The target is a BlaI/MecI/CopY family transcriptional regulator from Bradymonadaceae, possibly a single domain of it: MNADVSHLGELEMTVLEYVWEHGESDVKSAHRAFGEERGITHNTVQSTFKRLWTKKLLSRHKKGHAYIYSQRVDRRELTELLVGELVAETDMHVALEAFVNLADRAGAGTLDALEALIAAKRQASDESQ

The starting binder is a nanobody (VHH): EVQLVESGGGLVQPGGSLRLSCAASGRTFSVYFMGWFRQAPGQEREFVALISPRGSIIDYSDSAKGRFTISRDNAKNTVYLQMNSLKPEDTGVYFCAAWRLLNPQKKYWGQGTQVTVSS

Computed backbone of the complex, before any changes:
């Protein structure tokens, strides 16, 4: 049994990026835009939209015989949700160490940015109390 | 791995209100989607409301919209369902559920709390 490492697949991300760029989409439009070029069937694109809707990352409404899908989260909100998934698969200390190490490897300015985000978050918390 | 305990059910007259609570223990509560489902005798369990880990995503069933409010307090590991303008058709056992974003088919369930709406 695989460890059930749940993540958004490449096609799921492609669909999300497409919907973010266009605001909304039906399956036919998305299939024409990227599915045909990649050799992906209409049914595979359709099931991908449905999976994203089931995960609450897209909303939908019916127009005629087809669903129109719209973004439900932006990139920042999705990032926060996916970080939560990482935390759920490991403990918080391990996850925080990984984030700090990634920031360190990305360059000197990235550690400074992380420190500034921490300081800003602490200031907001103090003011709320 | 996550344990859920509902409370706050009871008998109430039509038009009344109840507040359900679901206390979570075990793994980190703040990474789970939380939801309320209900089941009347002889019926399948039906969706009522859900809330995302940080509260940015909230959905209601058609029957709950405008009458019920889901909320969560991550510091207390608790999700709530405020039920107003209750009707006899709201009668049933209310279950709390928890699941992760990327695996919504694997839900953890509580034991349920009975809500009865009758004169």
């Amino acid at each position: 049994m695989n460890a059930d490492v749940s993540h958004l697949g490449e096609l799921e991300m492609t669909v999300l990026e497409y919907v973010w760029e266009h605001g909304e989409s039906d399956v036919k439009s998305a299939h024409r835009a990227f599915g045909e070029e990649r050799g992906i069937t209409h049914n595979t694109v359709q099931s991908t939209f449905k999976r994203l809707w089931t995960k609450k990352l897209l909303s939908r409404h019916k127009k005629g015989h087809a669903y129109i899908y719209s973004q439900r989260v932006d990139r920042r909100e999705l990032t926060e949700l996916l970080v939560g998934e990482l935390v759920a698969e490991t403990d918080m200390h391990v996850a925080l160490e990984a984030f700090v190490n990634l920031a360190d490897r990305a360059g000197a300015g990235t550690l400074d940015a992380l420190e500034a985000l921490i300081a800003a978050k602490r200031q907001a918390s103090d003011e709320s109390q | 791995e996550v344990q859920l305990v509902e409370s706050g059910g009871g008998l109430v007259q039509p038009g009344g209100s109840l507040r359900l609570s679901c206390a979570a223990s075990g793994r980190t509560f703040s990474v789970y989607f939380m939801g309320w489902f209900r089941q009347a005798p002889g019926q399948e369990r039906e969706f009522v409301a859900l809330i995302s880990p940080r509260g940015s995503i909230i959905d209601y069933s058609d029957s709950a919209k405008g009458r019920f409010t889901i909320s969560r307090d991550n510091a207390k590991n608790t999700v709530y369902l405020q039920m107003n303008s209750l009707k006899p058709e709201d009668t049933g056992v209310y279950f709390c559920a928890a699941w992760r974003l990327l695996n919504p088919q694997k839900k953890y369930w509580g034991q349920g709390t009975q809500v009865t709406v009758s004169s």

The site is largely helical. It includes the target's Leu81 and Leu82, the acidic Glu85 and Glu89, and Lys55, with loop residues such as His7, Leu8, Lys56, Leu57 and Arg72 alongside. The nanobody's CDR1 rests on the target's Gly84, Val87 and Ala88, CDR2 meets Lys56, Arg72 and Leu81, and CDR3 gathers around Glu85. Numbering is sequential along each chain and follows no antibody scheme. All structures here are predictions, and every binding outcome is calculated from them rather than measured.

## Step 1: CDR3 position 101

The first substitution is p.Leu101Lys. The binder's Leu101 lies against the target's Lys55, Leu57, Leu81 and Glu85, and makes a backbone hydrogen bond with Glu85. Predicted binding is greatly reduced, so the starting design remains the running best. The variant cannot be placed reliably on the target, probably because a charged amine is costly to bury among leucines and beside another lysine.

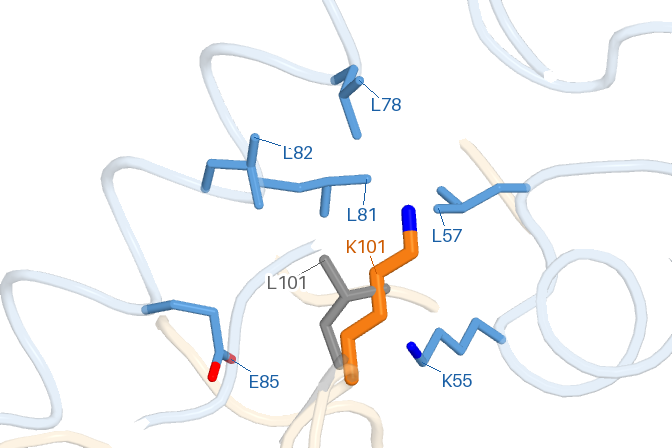
The p.Leu101Lys variant is laid onto the earlier pose, with the old side chain gray, the new one orange, and target residues including Lys55, Leu57, Leu81 and Glu85 blue. Here and below, any dashes link polar atoms that lie close in one sampled model; a bond that most other predictions lack is treated as absent in the text.

## Step 2: CDR2 position 56

In p.Ser56Arg, the binder gives up a serine that only grazes the target's Glu77. Predicted binding is essentially unchanged, and the substitution is set aside. Arginine lies along Glu77 and forms a salt bridge with Glu80, while the binder's Val31 and Ile57 slip from the target's Val87 and Lys56, respectively. An exposed ion pair may gain little over the separately hydrated charges.

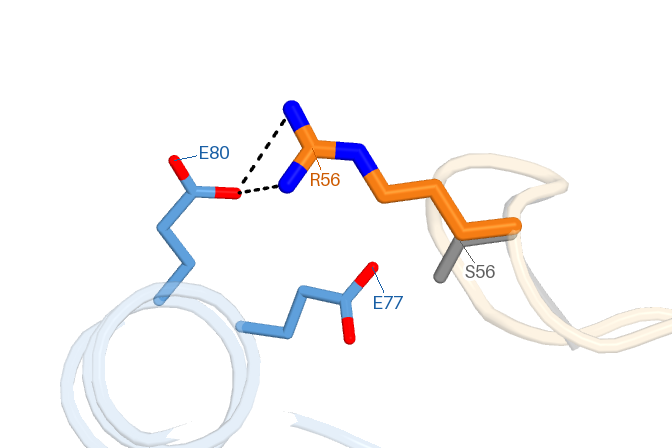
Binder p.Ser56Arg is shown with target Glu77 and Glu80.

## Step 3: CDR3 positions 101 to 103

This step combines p.Leu101Ile, p.Leu102His and p.Asn103Lys. The binder's Leu101 has the contacts described above, Leu102 touches the target's Ser6, His7, Leu8, Leu82 and Glu85, and Asn103 brushes Asp4. The combination is strongly disfavored by the calculation and is dropped. No dependable pose emerges. Reshaping adjacent residues may disturb the fit of the whole loop, but no single substitution can be blamed.

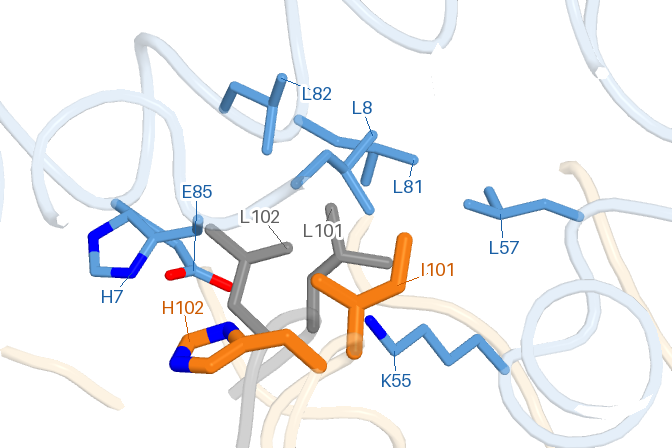
Binder p.Leu101Ile and p.Leu102His are shown with target His7, Leu8, Lys55, Leu57, Leu81, Leu82 and Glu85.

## Step 4: CDR3 position 102

With p.Leu102Gln, an amide replaces the leucine that touches the target's Ser6, His7, Leu8, Leu82 and Glu85. The calculation shows no clear preference, and leucine stays. Glutamine hydrogen-bonds to the target's Lys55 and the backbone of His7. These bonds plausibly compensate for the lost packing, suggesting a partly polar environment.

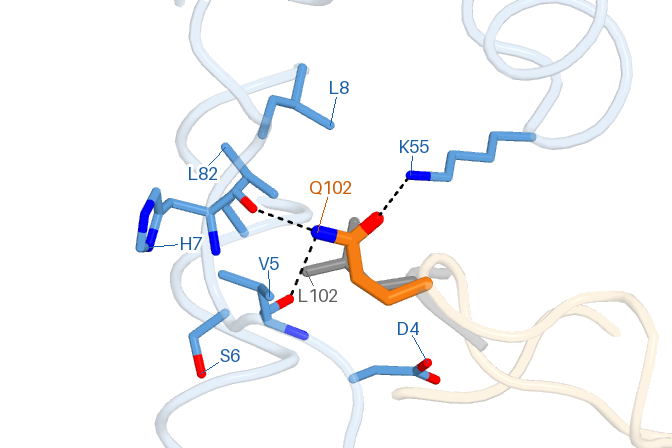
Binder p.Leu102Gln is shown with target residues including His7, Leu8, Lys55 and Leu82.

## Step 5: CDR1 position 31

The substitution p.Val31Ala shortens a binder side chain that rests on the target's Gly84, Val87 and Ala88. Predicted binding stays about level, so the running best stands. Alanine keeps only the Ala88 contact, which suggests that valine's extra methyl groups contribute little.

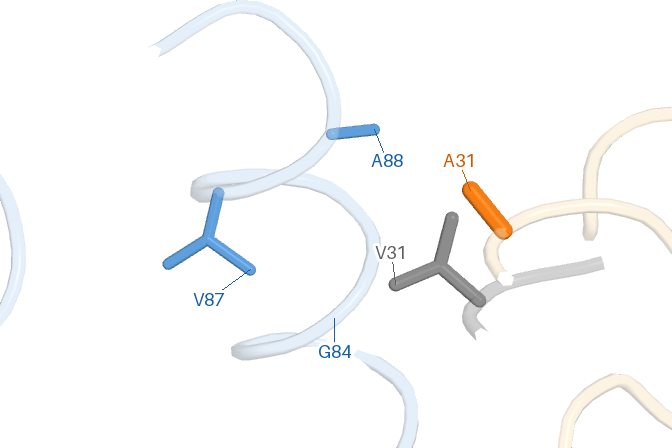
Binder p.Val31Ala is shown with target Gly84, Val87 and Ala88.

## Step 6: CDR2 position 54

Next, p.Arg54Asn replaces a binder arginine that makes only glancing contact with the target's Glu80. Predicted binding is improved, and this variant becomes the running best. Asparagine forms a hydrogen bond with Glu80. The short amide probably meets the carboxylate more readily than the long, flexible arginine, whose opposite charge does not guarantee a salt bridge.

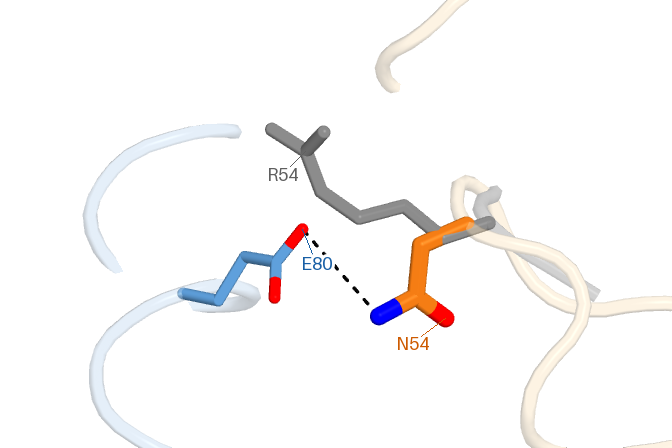
Binder p.Arg54Asn is shown with target Glu80.

## Step 7: CDR3 position 102

The Asn54 design now receives p.Leu102Arg. Here the binder's Leu102 contacts the target's Ser6, His7, Leu8, Lys55, Leu82 and Glu85. The substitution is predicted to impair binding and is not kept. Arginine reaches Glu89 to form a salt bridge and still touches His7 and Glu85, but leaves Ser6, Leu8, Lys55 and Leu82. It seems too long for the niche, and the new ion pair apparently fails to repay the loss.

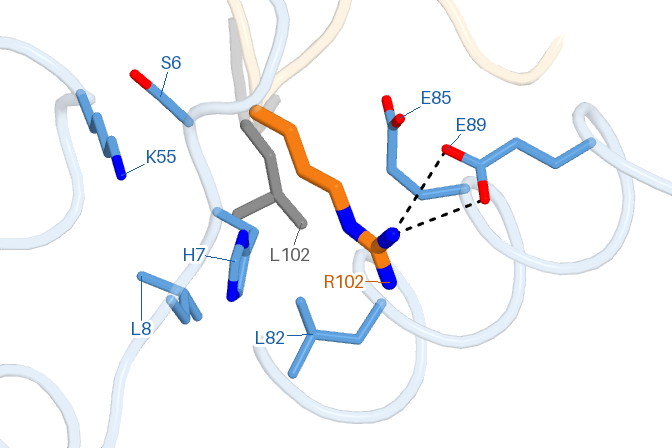
Binder p.Leu102Arg is shown with target residues including His7, Leu8, Glu85 and Glu89.

## Step 8: CDR3 position 102

Here p.Leu102Gln is tried on the Asn54 design, removing the same leucine from between the target's His7, Leu8, Lys55 and Leu82. Predicted binding is about the same, leaving the running best in place. Glutamine again bonds to Lys55 and the His7 backbone, in what looks like an even trade of packing for hydrogen bonds.

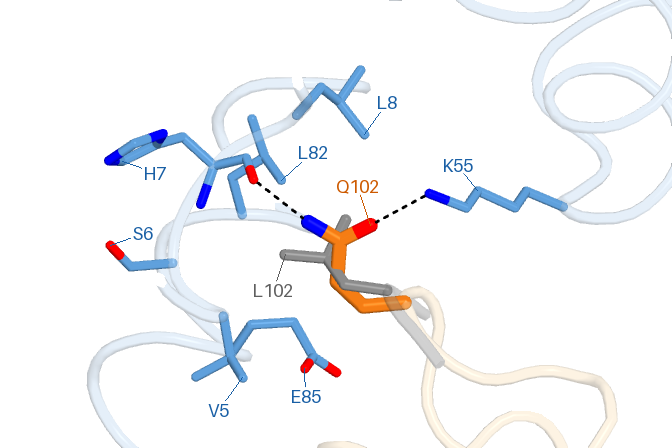
Binder p.Leu102Gln is shown with target residues including Ser6, His7, Lys55 and Glu85.

## Step 9: positions 28, 54 and 57

This variant carries p.Thr28Asn in CDR1 with p.Asn54Phe and p.Ile57Gly in CDR2. The binder's Thr28 touches the target's Val87, Asn54 bonds to Glu80, and Ile57 lies against Lys56 and Val73. Predicted binding is much weaker, and all three are discarded. The model finds no trustworthy placement. Phenylalanine cannot supply the amide's hydrogen bond, and glycine removes packing and may loosen the loop, but the effects cannot be separated.

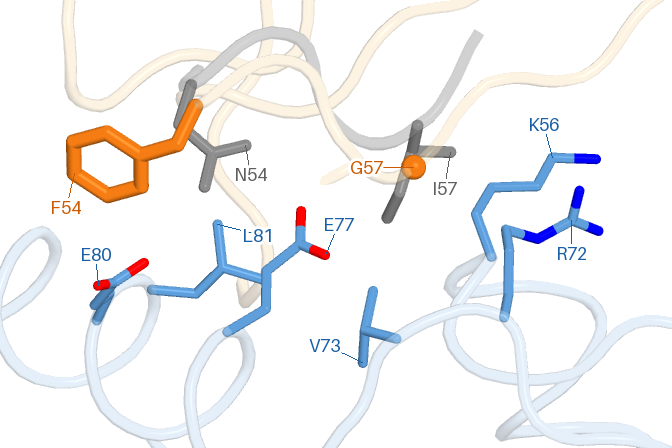
Binder p.Asn54Phe and p.Ile57Gly are shown with target residues including Lys56, Val73 and Glu80.

## Step 10: CDR3 position 102

In p.Leu102Asn, a shorter amide replaces the binder leucine bordered by the target's Ser6, His7, Leu8, Lys55, Leu82 and Glu85. The substitution is computed to be roughly neutral and is not carried forward. Asparagine touches Ser6 and, like glutamine, hydrogen-bonds to Lys55 and the His7 backbone. Either amide appears able to satisfy these polar groups.

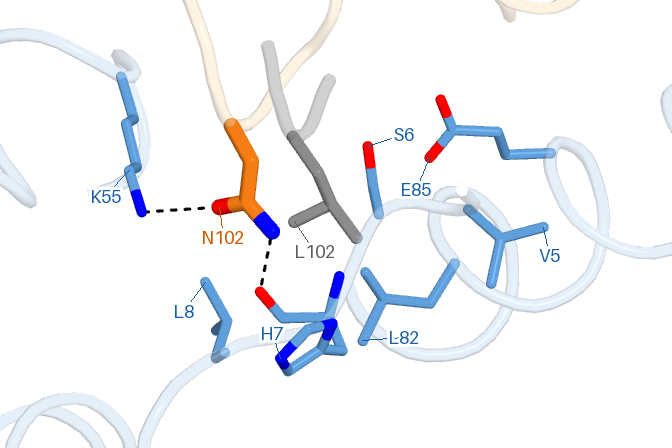
Binder p.Leu102Asn is shown with target residues including Ser6, His7 and Lys55.

## Step 11: CDR3 position 102

With p.Leu102Phe, an aromatic ring takes the place of that leucine beside the target's His7, Leu8, Lys55 and Leu82. This is computed to be unfavorable, so leucine remains. Phenylalanine keeps all of leucine's partners, but the binder's Leu101 loses the target's Leu81, and its Pro104 loses Lys55. The ring may fit only by displacing its neighbors in the loop.

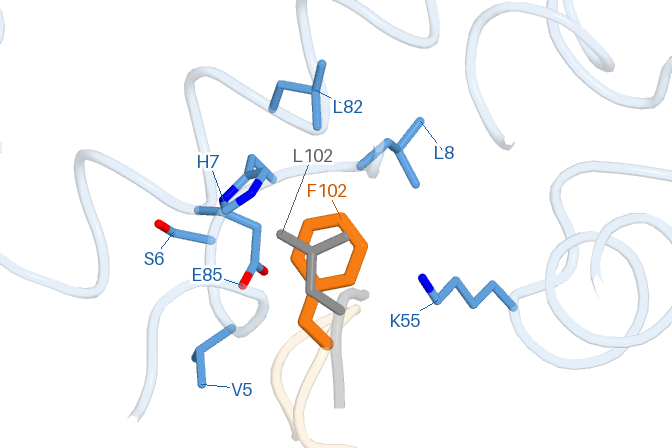
Binder p.Leu102Phe is shown with target residues including His7, Leu8, Lys55 and Leu82.

## Step 12: CDR1 position 31

The Asn54 design is next given p.Val31Ala, trimming the valine that covers the target's Gly84, Val87 and Ala88. Predicted binding is effectively unchanged, and valine stays. Once more alanine touches only Ala88, consistent with a patch that depends little on side-chain bulk.

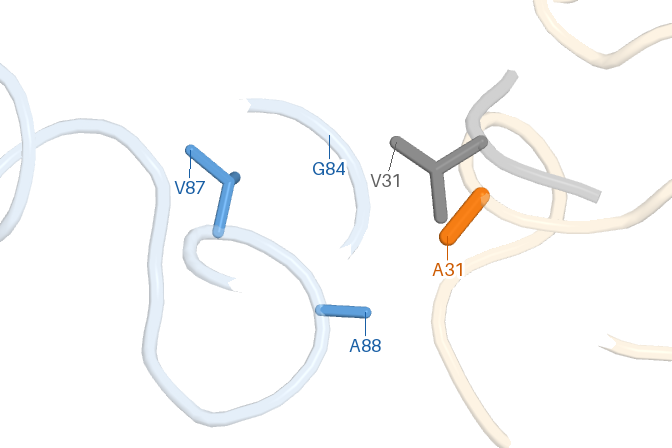
Binder p.Val31Ala is shown beside target Gly84, Val87 and Ala88.

## Step 13: CDR1 position 28

The substitution p.Thr28Pro removes a binder threonine that leans on the target's Val87. It is neither favored nor disfavored by the calculation and is not adopted. Proline just skims Ala88, while the binder's Val31 trades Gly84 and Val87 for Glu85. CDR1 seems able to shift along this helix at little cost.

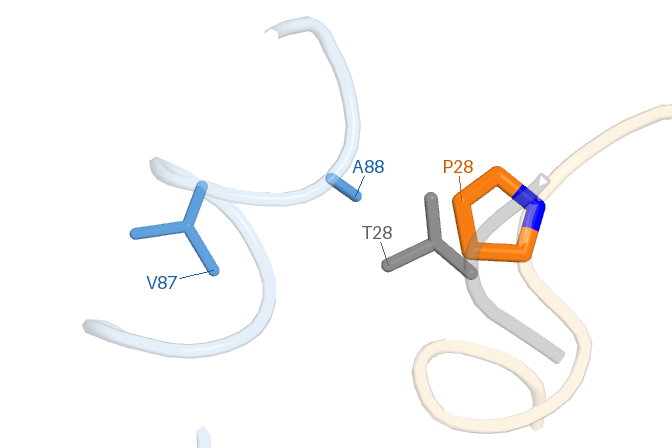
Binder p.Thr28Pro is shown with target Val87 and Ala88.

## Step 14: CDR3 position 101

In p.Leu101Phe, a ring replaces the binder leucine that contacts the target's Lys55, Leu57, Leu81 and Glu85. Predicted binding is stronger, making this design, with Asn54 and Phe101, the running best. Phenylalanine keeps Leu57, Leu81 and Glu85, including the backbone hydrogen bond, and gives up Lys55 while reaching Leu78 and Leu82. The binder's Leu102, in turn, loses Leu82. The larger nonpolar side chain likely fills a leucine-lined pocket more completely, an interpretation that also fits lysine's poor result there.

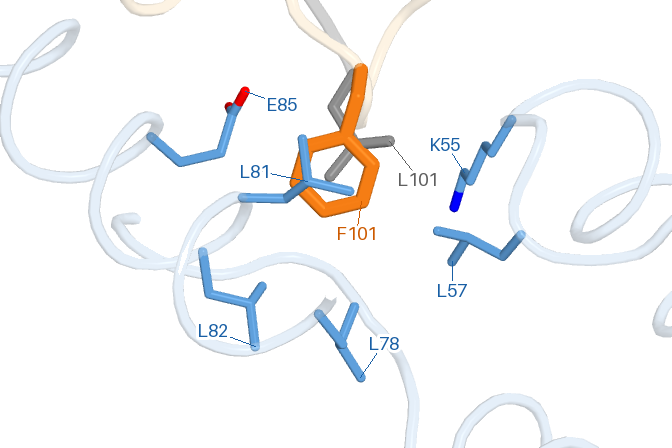
Binder p.Leu101Phe is shown with target Lys55, Leu57, Leu78, Leu81, Leu82 and Glu85.

## Step 15: positions 27, 56 and 102

This step brings together p.Arg27Gly, p.Ser56Arg and p.Leu102Gln. The binder's Arg27 has no lasting contact with the target, Ser56 grazes Glu77, and Leu102 touches Ser6, His7, Leu8 and Glu85. The combination is predicted to improve binding, and all three are carried forward.

Gly27 makes no persistent contact either, and Arg56 forms a salt bridge with the target's Glu77. The binder's Gln102 lies against Glu85 and hydrogen-bonds to Lys55 and the backbones of Asp4 and His7, while Phe101 gains Leu8. Glutamine may suit its position better once phenylalanine covers the nearby leucines. However, Arg56 and Gln102 are each neutral alone in earlier designs and Gly27 is never tested alone, so the credit cannot be assigned.

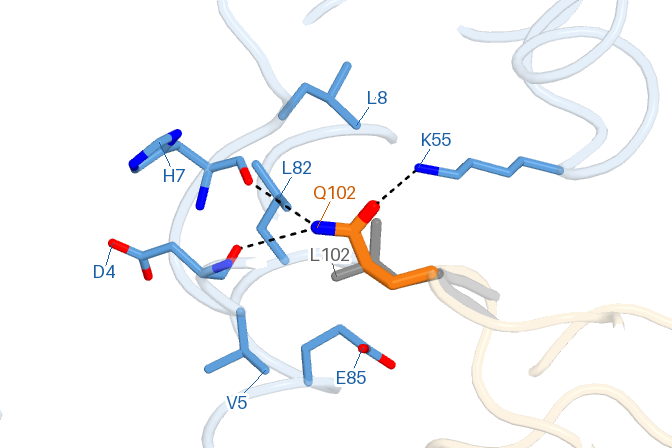
Binder p.Leu102Gln is shown with target residues including Asp4, His7, Lys55 and Glu85.

## The resulting design

The best design overall carries p.Arg27Gly, p.Arg54Asn, p.Ser56Arg, p.Leu101Phe and p.Leu102Gln: EVQLVESGGGLVQPGGSLRLSCAASGGTFSVYFMGWFRQAPGQEREFVALISPNGRIIDYSDSAKGRFTISRDNAKNTVYLQMNSLKPEDTGVYFCAAWRFQNPQKKYWGQGTQVTVSS

Its interface is modelled with confidence, and its predicted binding is much stronger than that of the starting nanobody.

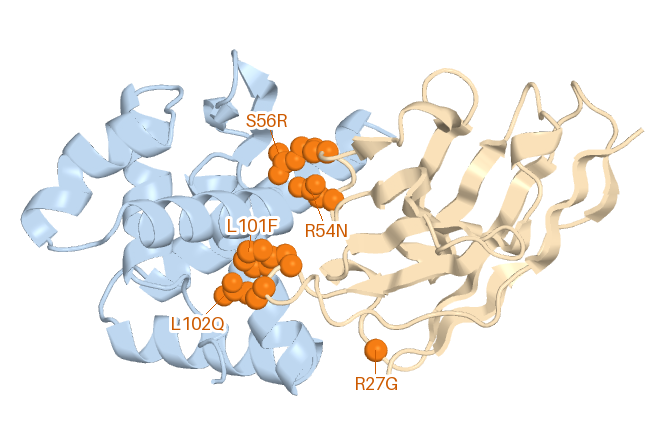
The whole final complex shows the target in pale blue and the binder in pale orange, with side chains that differ from the start as orange spheres.

Against this target, the predictions favor a large nonpolar side chain at binder position 101, with phenylalanine the best of those tried, set among the target's Leu8, Leu57, Leu78, Leu81 and Leu82. Position 102 accommodates leucine or an amide that can bond to the target's Lys55 and His7 backbone. Asparagine is preferred to arginine at binder position 54, although its bond to Glu80 is not among the final model's steady contacts.

Charge pairs flank this center: the binder's Arg100 with the target's Glu85 and Glu89, Asp59 with Lys56 and Arg72, and Arg56 with Glu77. The binder's Ile58 adds a backbone hydrogen bond with Arg72. Positions 59 and 100 are never varied, so their importance is inferred from structure alone. CDR1 is more permissive, tolerating proline at 28 or alanine at 31.

The predictions argue against lysine at binder position 101, against arginine or phenylalanine at 102, and against assuming that an added salt bridge will help. They also counsel caution in replacing several contacting residues of one loop at once.